# Side-chain replacements in a minibinder for Haloferax ferredoxin

The target is ferredoxin from Haloferax.

Target sequence: MFEIAIDRDACDGIFACLARDGRFVEDDDGLATIDPDAAGVVSVERTDERVIALLEGDAEADDDATLAARACPPGAISVREVDA

Starting binder: RHRERLNLSPADLARFKRDMDALEAAVIRAIQARGVSFSSDAAWEAAKGVMRERRAEYERSGDRAMLRFVDIMLRTKDPLTRARFLQELAELQ

A model of the two together, with the target as the first chain:
């Protein structure tokens, strides 16, 4: 299982992530979020400050999530394993 | 925090993906033609040159996502934003 986190204070609504990973979508505030109905998405929680999505599988094997995080110019997106 | 919503349709997103790929390829070629490191100030100036050249096309064609992207990148003063973009391009070549 792995986590995708989006820092809503850093997100500028550039959407390079949407271009790389179809699980990223625009939310009502014009910022990036994760589609809770997308394949492999276990949960999505949004506060004013953060989006925290839990996904099935391993982050290392998920090229799309890695590319989306890397492509984000302000660095608002992080990907981490959740095994501990 | 709010940004103006783009409300990207599937067709809008497909155009954005194509335009982003084309922009990145053009920037890579411009940097390579200069013979400079992708981490250099000259590489960033080449990237901005390509963005300025293509901006009018995005505005004419209505690719609002690409227009927002290039406008943010052209005005940014954040060296980390610049470095992330150039590093991504270095890995794509």
């Amino acid at each position: 299982m792995f986590e995708i986190a989006i820092d809503r204070d850093a997100c500028d609504g550039i959407f390079a992530c949407l271009a790389r990973d179809g699980r990223f979508v625009e939310d009502d505030d014009g910022l990036a979020t994760i589609d809770p109905d997308a394949a492999g998405v276990v949960s999505v929680e949004r506060t004013d400050e953060r989006v925290i999505a839990l996904l099935e599988g391993d982050a290392e094997a998920d090229d799309d999530a890695t590319l989306a995080a890397r492509a984000c110019p302000p660095g608002a997106i992080s990907v981490r394993e959740v095994d501990a | 925090r709010h940004r103006e919503r783009l409300n990207l349709s599937p067709a809008d997103l497909a155009r954005f993906k194509r335009d982003m790929d084309a922009l990145e390829a053009a920037v890579i070629r411009a940097i390579q033609a200069r013979g400079v490191s992708f981490s250099s100030d000259a590489a960033w100036e080449a990237a901005k040159g390509v963005m300025r050249e293509r901006r009018a096309e995005y505005e004419r064609s209505g690719d609002r996502a690409m227009l927002r992207f290039v406008d943010i990148m052209l005005r940014t003063k954040d060296p980390l934003t610049r470095a992330r973009f150039l590093q991504e391009l270095a890995e794509l070549q």

All structures and binding effects here are computed predictions, and none has been tested by experiment.

## Step 1: Histidine in place of Phe16

With histidine in place of Phe16, the binder is predicted to bind far more strongly than the starting design. The phenylalanine, in helix 1, rests against the target's Phe15 and Ala19. Histidine keeps the Phe15 contact and adds hydrogen bonds to the target backbone at Ile14 and Phe15, which probably explain the gain. This becomes the working design.

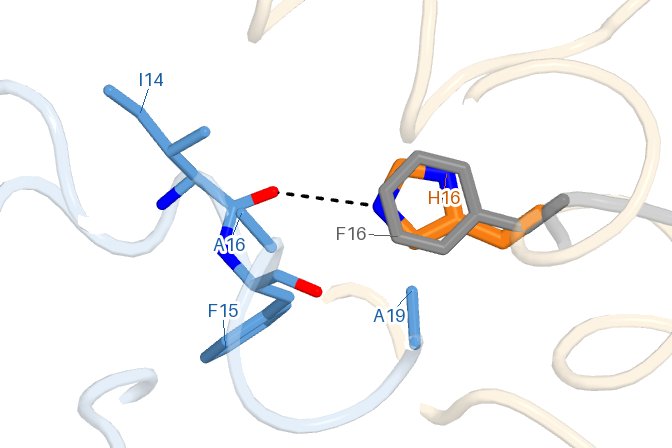
Histidine (orange) in place of Phe16 (gray), with target residues Ile14, Phe15, Ala16 and Ala19 in blue. In every panel, a dashed line is a polar contact in that particular model; some don't hold up in repeat predictions, and the text doesn't count them.

## Step 2: Tyrosine in place of His16, valine in place of Arg84

The binder takes tyrosine in place of His16 and valine in place of Arg84, and its predicted affinity falls sharply. Tyrosine touches more of the target but keeps only the hydrogen bond to Ile14. In helix 4, Arg84 donates hydrogen bonds to the target backbone at Pro73 and Pro74, which valine's side chain cannot do. Either replacement could be responsible.

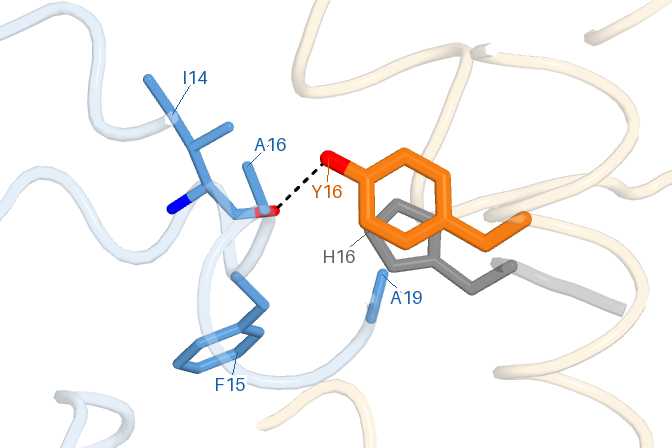
Tyrosine in place of His16, beside the target's Ile14, Phe15, Ala16 and Ala19.

## Step 3: Valine in place of Leu92

Here valine in place of Leu92 is examined, and modeled binding is greatly diminished. The leucine, in helix 4, only grazes the target's Arg70, and valine makes no lasting contact. So small a difference does not explain the loss, though valine's poorer fit to helices may contribute.

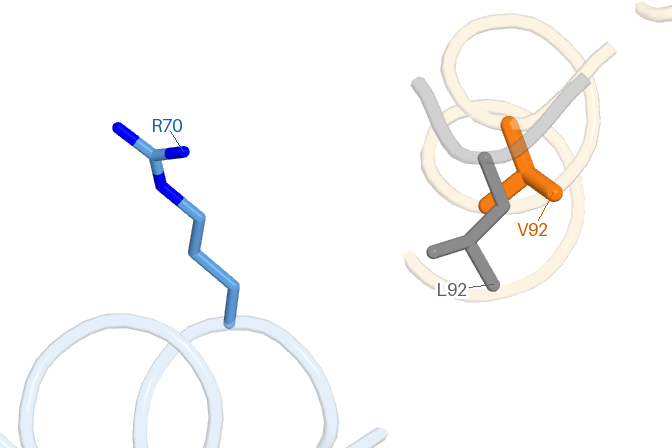
Valine in place of Leu92, with the target's Arg70.

## Step 4: Glutamate in place of Arg1

As for glutamate in place of Arg1, the binder is expected to bind far worse. At the tip of the binder's opening loop, arginine lies against the target's Asp9, hydrogen-bonds to its Cys11 backbone and forms a salt bridge with its Asp12. Glutamate keeps none of this, and the two aspartates probably repel it.

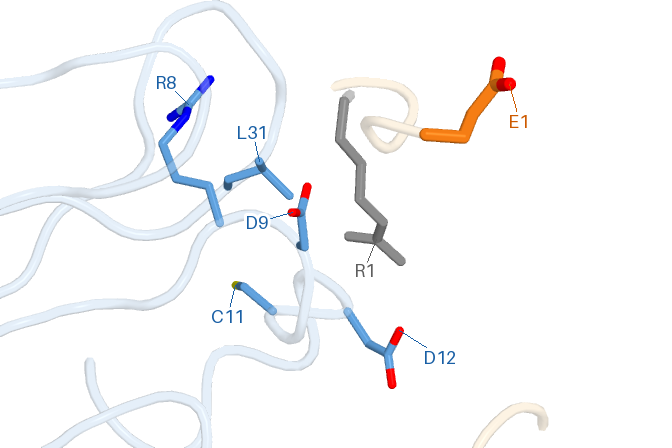
Glutamate in place of Arg1, with the target's Asp9, Cys11 and Asp12.

## Step 5: Histidine in place of Arg84

The prediction for histidine in place of Arg84 puts it far below the working design. Histidine still hydrogen-bonds to the target's Pro73 backbone, but loses arginine's contacts with Pro74 and Gly75. Elsewhere, the binder's His16 lets go of the target's Phe15. The shorter side chain seems unable to span this proline loop.

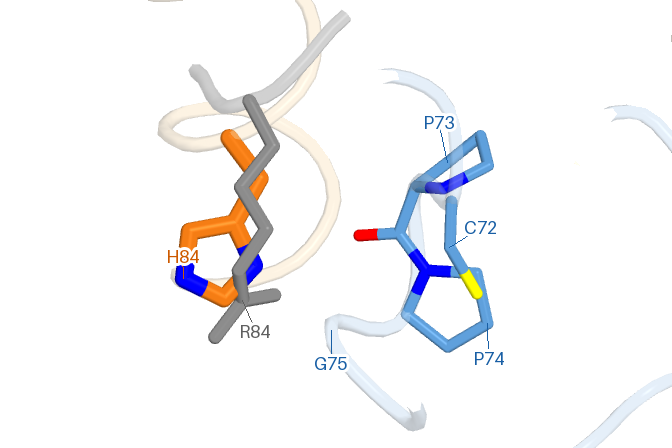
Histidine in place of Arg84, near the target's Pro73, Pro74 and Gly75.

## Step 6: Leucine in place of Thr81

With leucine in place of Thr81, the binder is predicted to bind much more weakly than the working design. Both side chains reach from helix 4 to the target's Pro73, so the contacts leave the drop unexplained. Leucine may be too bulky here, or threonine's hydroxyl may matter.

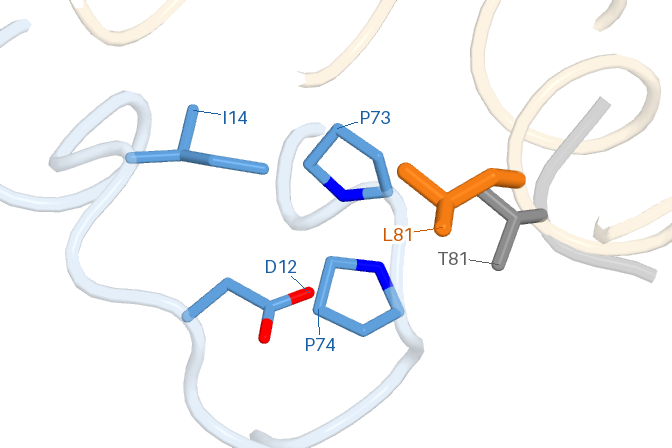
Leucine in place of Thr81, with the target's Asp12, Ile14, Pro73 and Pro74.

## Step 7: Lysine in place of Asn7

The opening loop receives lysine in place of Asn7, and computed affinity falls. Both residues hydrogen-bond to the target's Glu26 through their own backbone, so the contacts offer no clear cause. The added positive charge finds no salt bridge, despite its acidic neighbor.

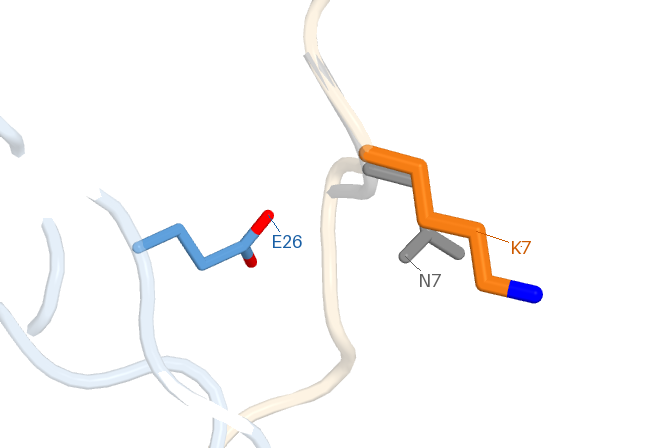
Lysine in place of Asn7, beside the target's Glu26.

## Step 8: Alanine in place of Arg1

Here alanine in place of Arg1 is tried, and predicted binding is diminished. Alanine only brushes the target, giving up the salt bridge to Asp12 and the hydrogen bond to Cys11. The penalty is smaller than with glutamate, which suggests that losing these contacts has one cost and adding a negative charge has another.

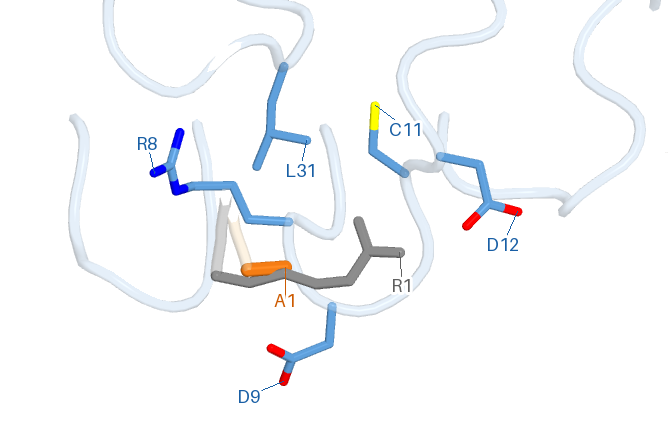
Alanine in place of Arg1, with the target's Asp9, Cys11 and Asp12.

## Step 9: Asparagine in place of Thr81

As for asparagine in place of Thr81, modeled binding ends up far worse. Threonine sits against the target's Pro73, whereas asparagine merely skims Pro73 and Pro74. Since a hydrophobic and a polar replacement both fare badly, threonine's compact, branched shape may be what suits this spot.

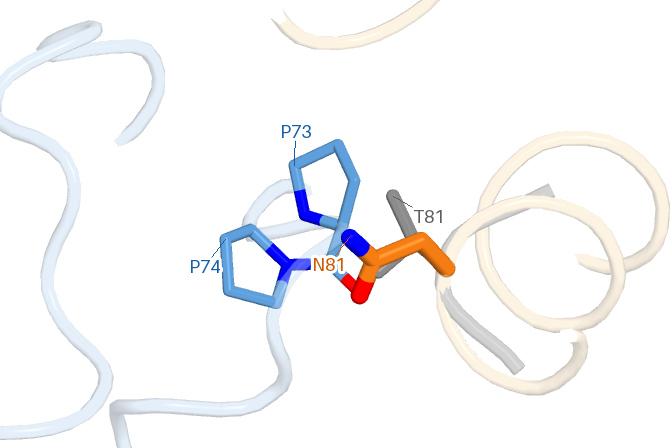
Asparagine in place of Thr81, near the target's Pro73 and Pro74.

## Step 10: Arginine in place of His2

Arginine in place of His2 ranks above the working design in predicted binding. From the opening loop, histidine touches the target's Asp29. Arginine keeps that contact and adds a salt bridge to the same aspartate. Unlike the lysine at binder position 7, this new charge has a partner, which likely accounts for the gain. Arg2 is carried forward.

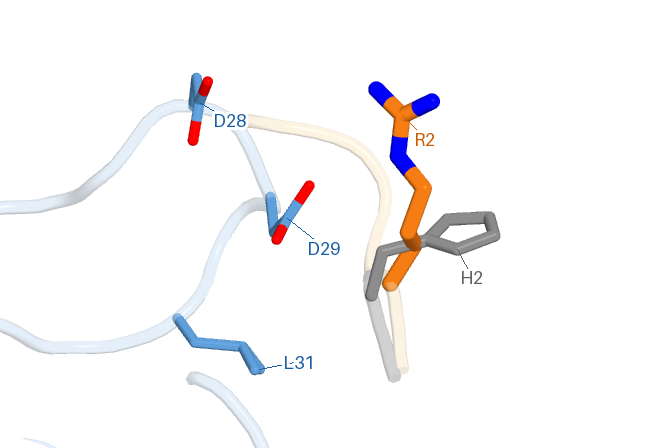
Arginine in place of His2, with the target's Asp28, Asp29 and Leu31.

## Step 11: Leucine in place of Arg1, tyrosine in place of Phe85

With leucine in place of Arg1 and tyrosine in place of Phe85, the binder is predicted to bind about as strongly as the working design. Leucine leaves the target's Asp9, Cys11 and Asp12 and settles against its Asp29. In helix 4, tyrosine meets the target's Pro73 just as phenylalanine does.

Leucine's new contact or the tyrosine might offset the lost arginine, but their effects cannot be separated. Neither is kept.

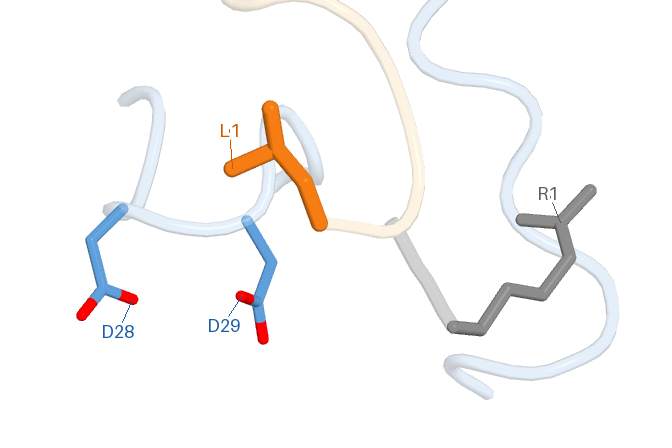
Leucine in place of Arg1, with the old binder laid onto the new pose near the target's Asp28 and Asp29.

## Step 12: Arginine in place of Glu88

Helix 4 takes arginine in place of Glu88, and predicted affinity falls. In the working design, glutamate lies along the target's Arg70 and forms a salt bridge with it. Arginine instead touches the target's Ala71 and brings its charge close to the target's Arg20. Repulsion plausibly contributes, and a new salt bridge from the binder's Glu91 to Arg70 does not make up the loss.

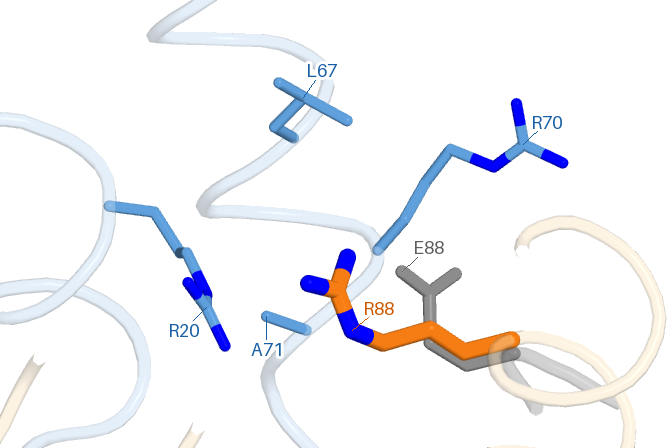
Arginine in place of Glu88, among the target's Arg20, Leu67, Arg70 and Ala71.

## Step 13: Asparagine in place of Leu8, arginine in place of Glu88

Here asparagine in place of Leu8 is examined together with arginine in place of Glu88, and expected binding is greatly diminished. Beforehand, Leu8 in the opening loop lightly touches the target's Phe15 and Glu26, while Glu88 pairs with the target's Arg70.

The altered binder cannot be placed reliably, so its contacts are unknown. The drop is larger than with Arg88 alone, hinting that Leu8 matters more than its faint contacts suggest.

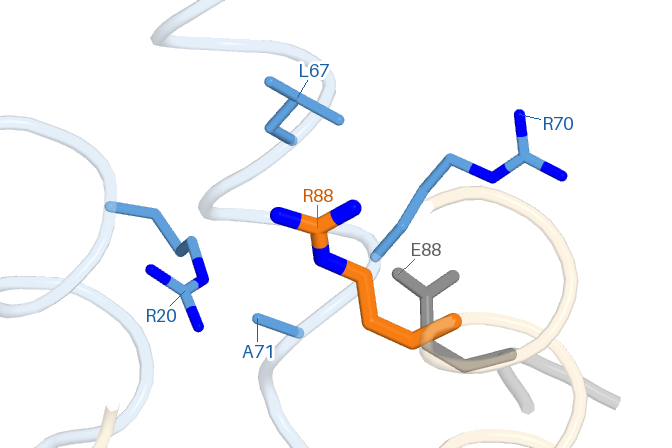
Arginine in place of Glu88, drawn with the target's Arg20, Leu67, Arg70 and Ala71.

## Step 14: Lysine in place of Arg2, glutamate in place of Asp21

As for lysine in place of Arg2 with glutamate in place of Asp21, the binder is predicted to bind about as well as before. Lysine still touches the target's Asp29 but forms no salt bridge, and glutamate, in helix 1, loses aspartate's bridge to the target's Arg20. The binder's Glu88 picks up a bridge to that arginine, which may compensate. The working design stays unchanged.

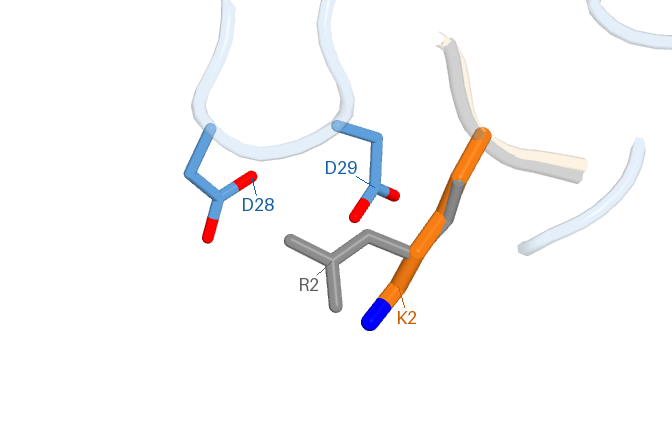
Lysine in place of Arg2, beside the target's Asp28 and Asp29.

## Step 15: Glutamine in place of Arg84

The prediction for glutamine in place of Arg84 puts it far below the working design. Glutamine hydrogen-bonds to the target backbone at Ala69, Arg70 and Cys72 instead of Pro73 and Pro74. The binder's Phe85 also loses touch with Pro73, and its Glu88 loses the salt bridge to Arg70. Hydrogen bonds elsewhere apparently cannot replace arginine's hold on the proline loop.

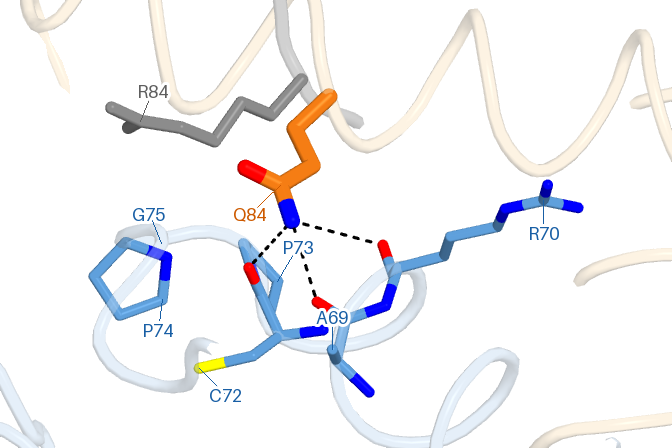
Glutamine in place of Arg84, with the target's Ala69, Arg70, Cys72, Pro73 and Pro74.

## Step 16: Tyrosines in place of Phe69 and Glu88

With tyrosines in place of Phe69 and Glu88, the binder is predicted to bind more strongly than the working design. Tyr69, in helix 3, preserves phenylalanine's contact with the target's Ile14. Tyr88 gives up the salt bridge but lies against the target's Arg70 and Ala71. The binder's Met20 also gains contacts with the target's Ala19 and Arg20, while some packing on the target's Pro73 is lost.

An aromatic ring can cover an arginine without the repulsion a positive charge would bring. That may help, although neither tyrosine can be credited alone. Both are carried forward.

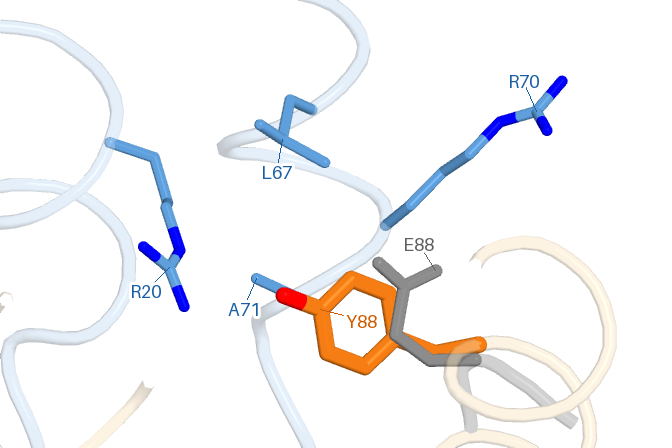
Tyrosine in place of Glu88, among the target's Arg20, Leu67, Arg70 and Ala71.

## Step 17: Glycine in place of Arg75

Helix 3 receives glycine in place of Arg75, and computed affinity holds roughly steady. Neither residue makes a lasting contact with the target, which is probably why the replacement matters so little. It is not kept.

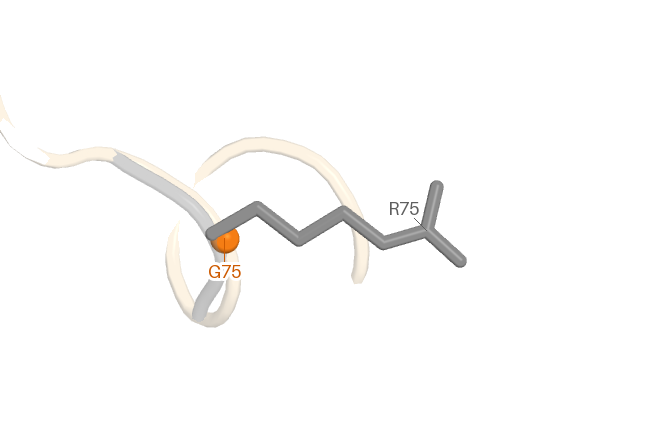
Glycine in place of Arg75, with no target residue close enough to draw.

## What this target wants from a binder

The best design is the one from step 16, carrying Arg2, His16, Tyr69 and Tyr88. It is predicted to bind far better than the starting design, and its interface is modeled with confidence.

Final binder: RRRERLNLSPADLARHKRDMDALEAAVIRAIQARGVSFSSDAAWEAAKGVMRERRAEYERSGDRAMLRYVDIMLRTKDPLTRARFLQYLAELQ

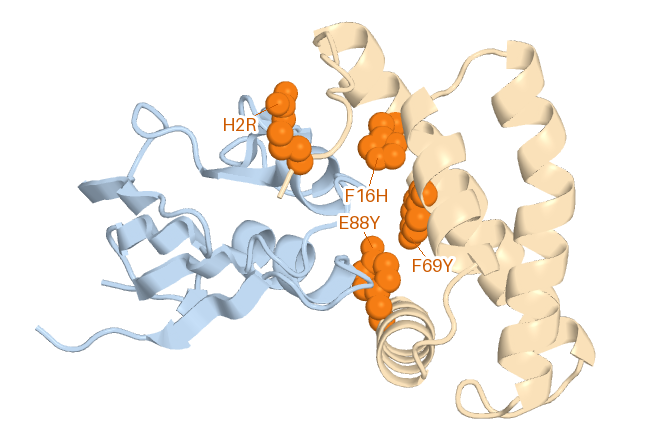
The whole final complex, with the target in pale blue, the binder in pale orange and the side chains that differ from the start as orange spheres.

The predictions favor positive charge where it meets an acidic partner: arginines at binder positions 1 and 3 for the target's Asp12, and at position 2 for its Asp29. Facing the target's Arg20 and Arg70, the best design instead uses acidic Asp21, Glu24 and Glu91, together with uncharged Met20 and Tyr88.

They also favor side chains that reach exposed target backbone. Binder position 16 does best with histidine, which both packs and hydrogen-bonds at the target's Ile14–Phe15 loop, while an aromatic ring at position 69 covers Ile14. The target's Pro73–Gly75 loop is best served by a long arginine at binder position 84 and a compact threonine at 81.

The predictions argue against shortening the binder's Arg84, enlarging Thr81, or placing glutamate or alanine at position 1, lysine at 7 or arginine at 88. They also favor keeping Leu92, and possibly Leu8, even though both make only faint contact with the target.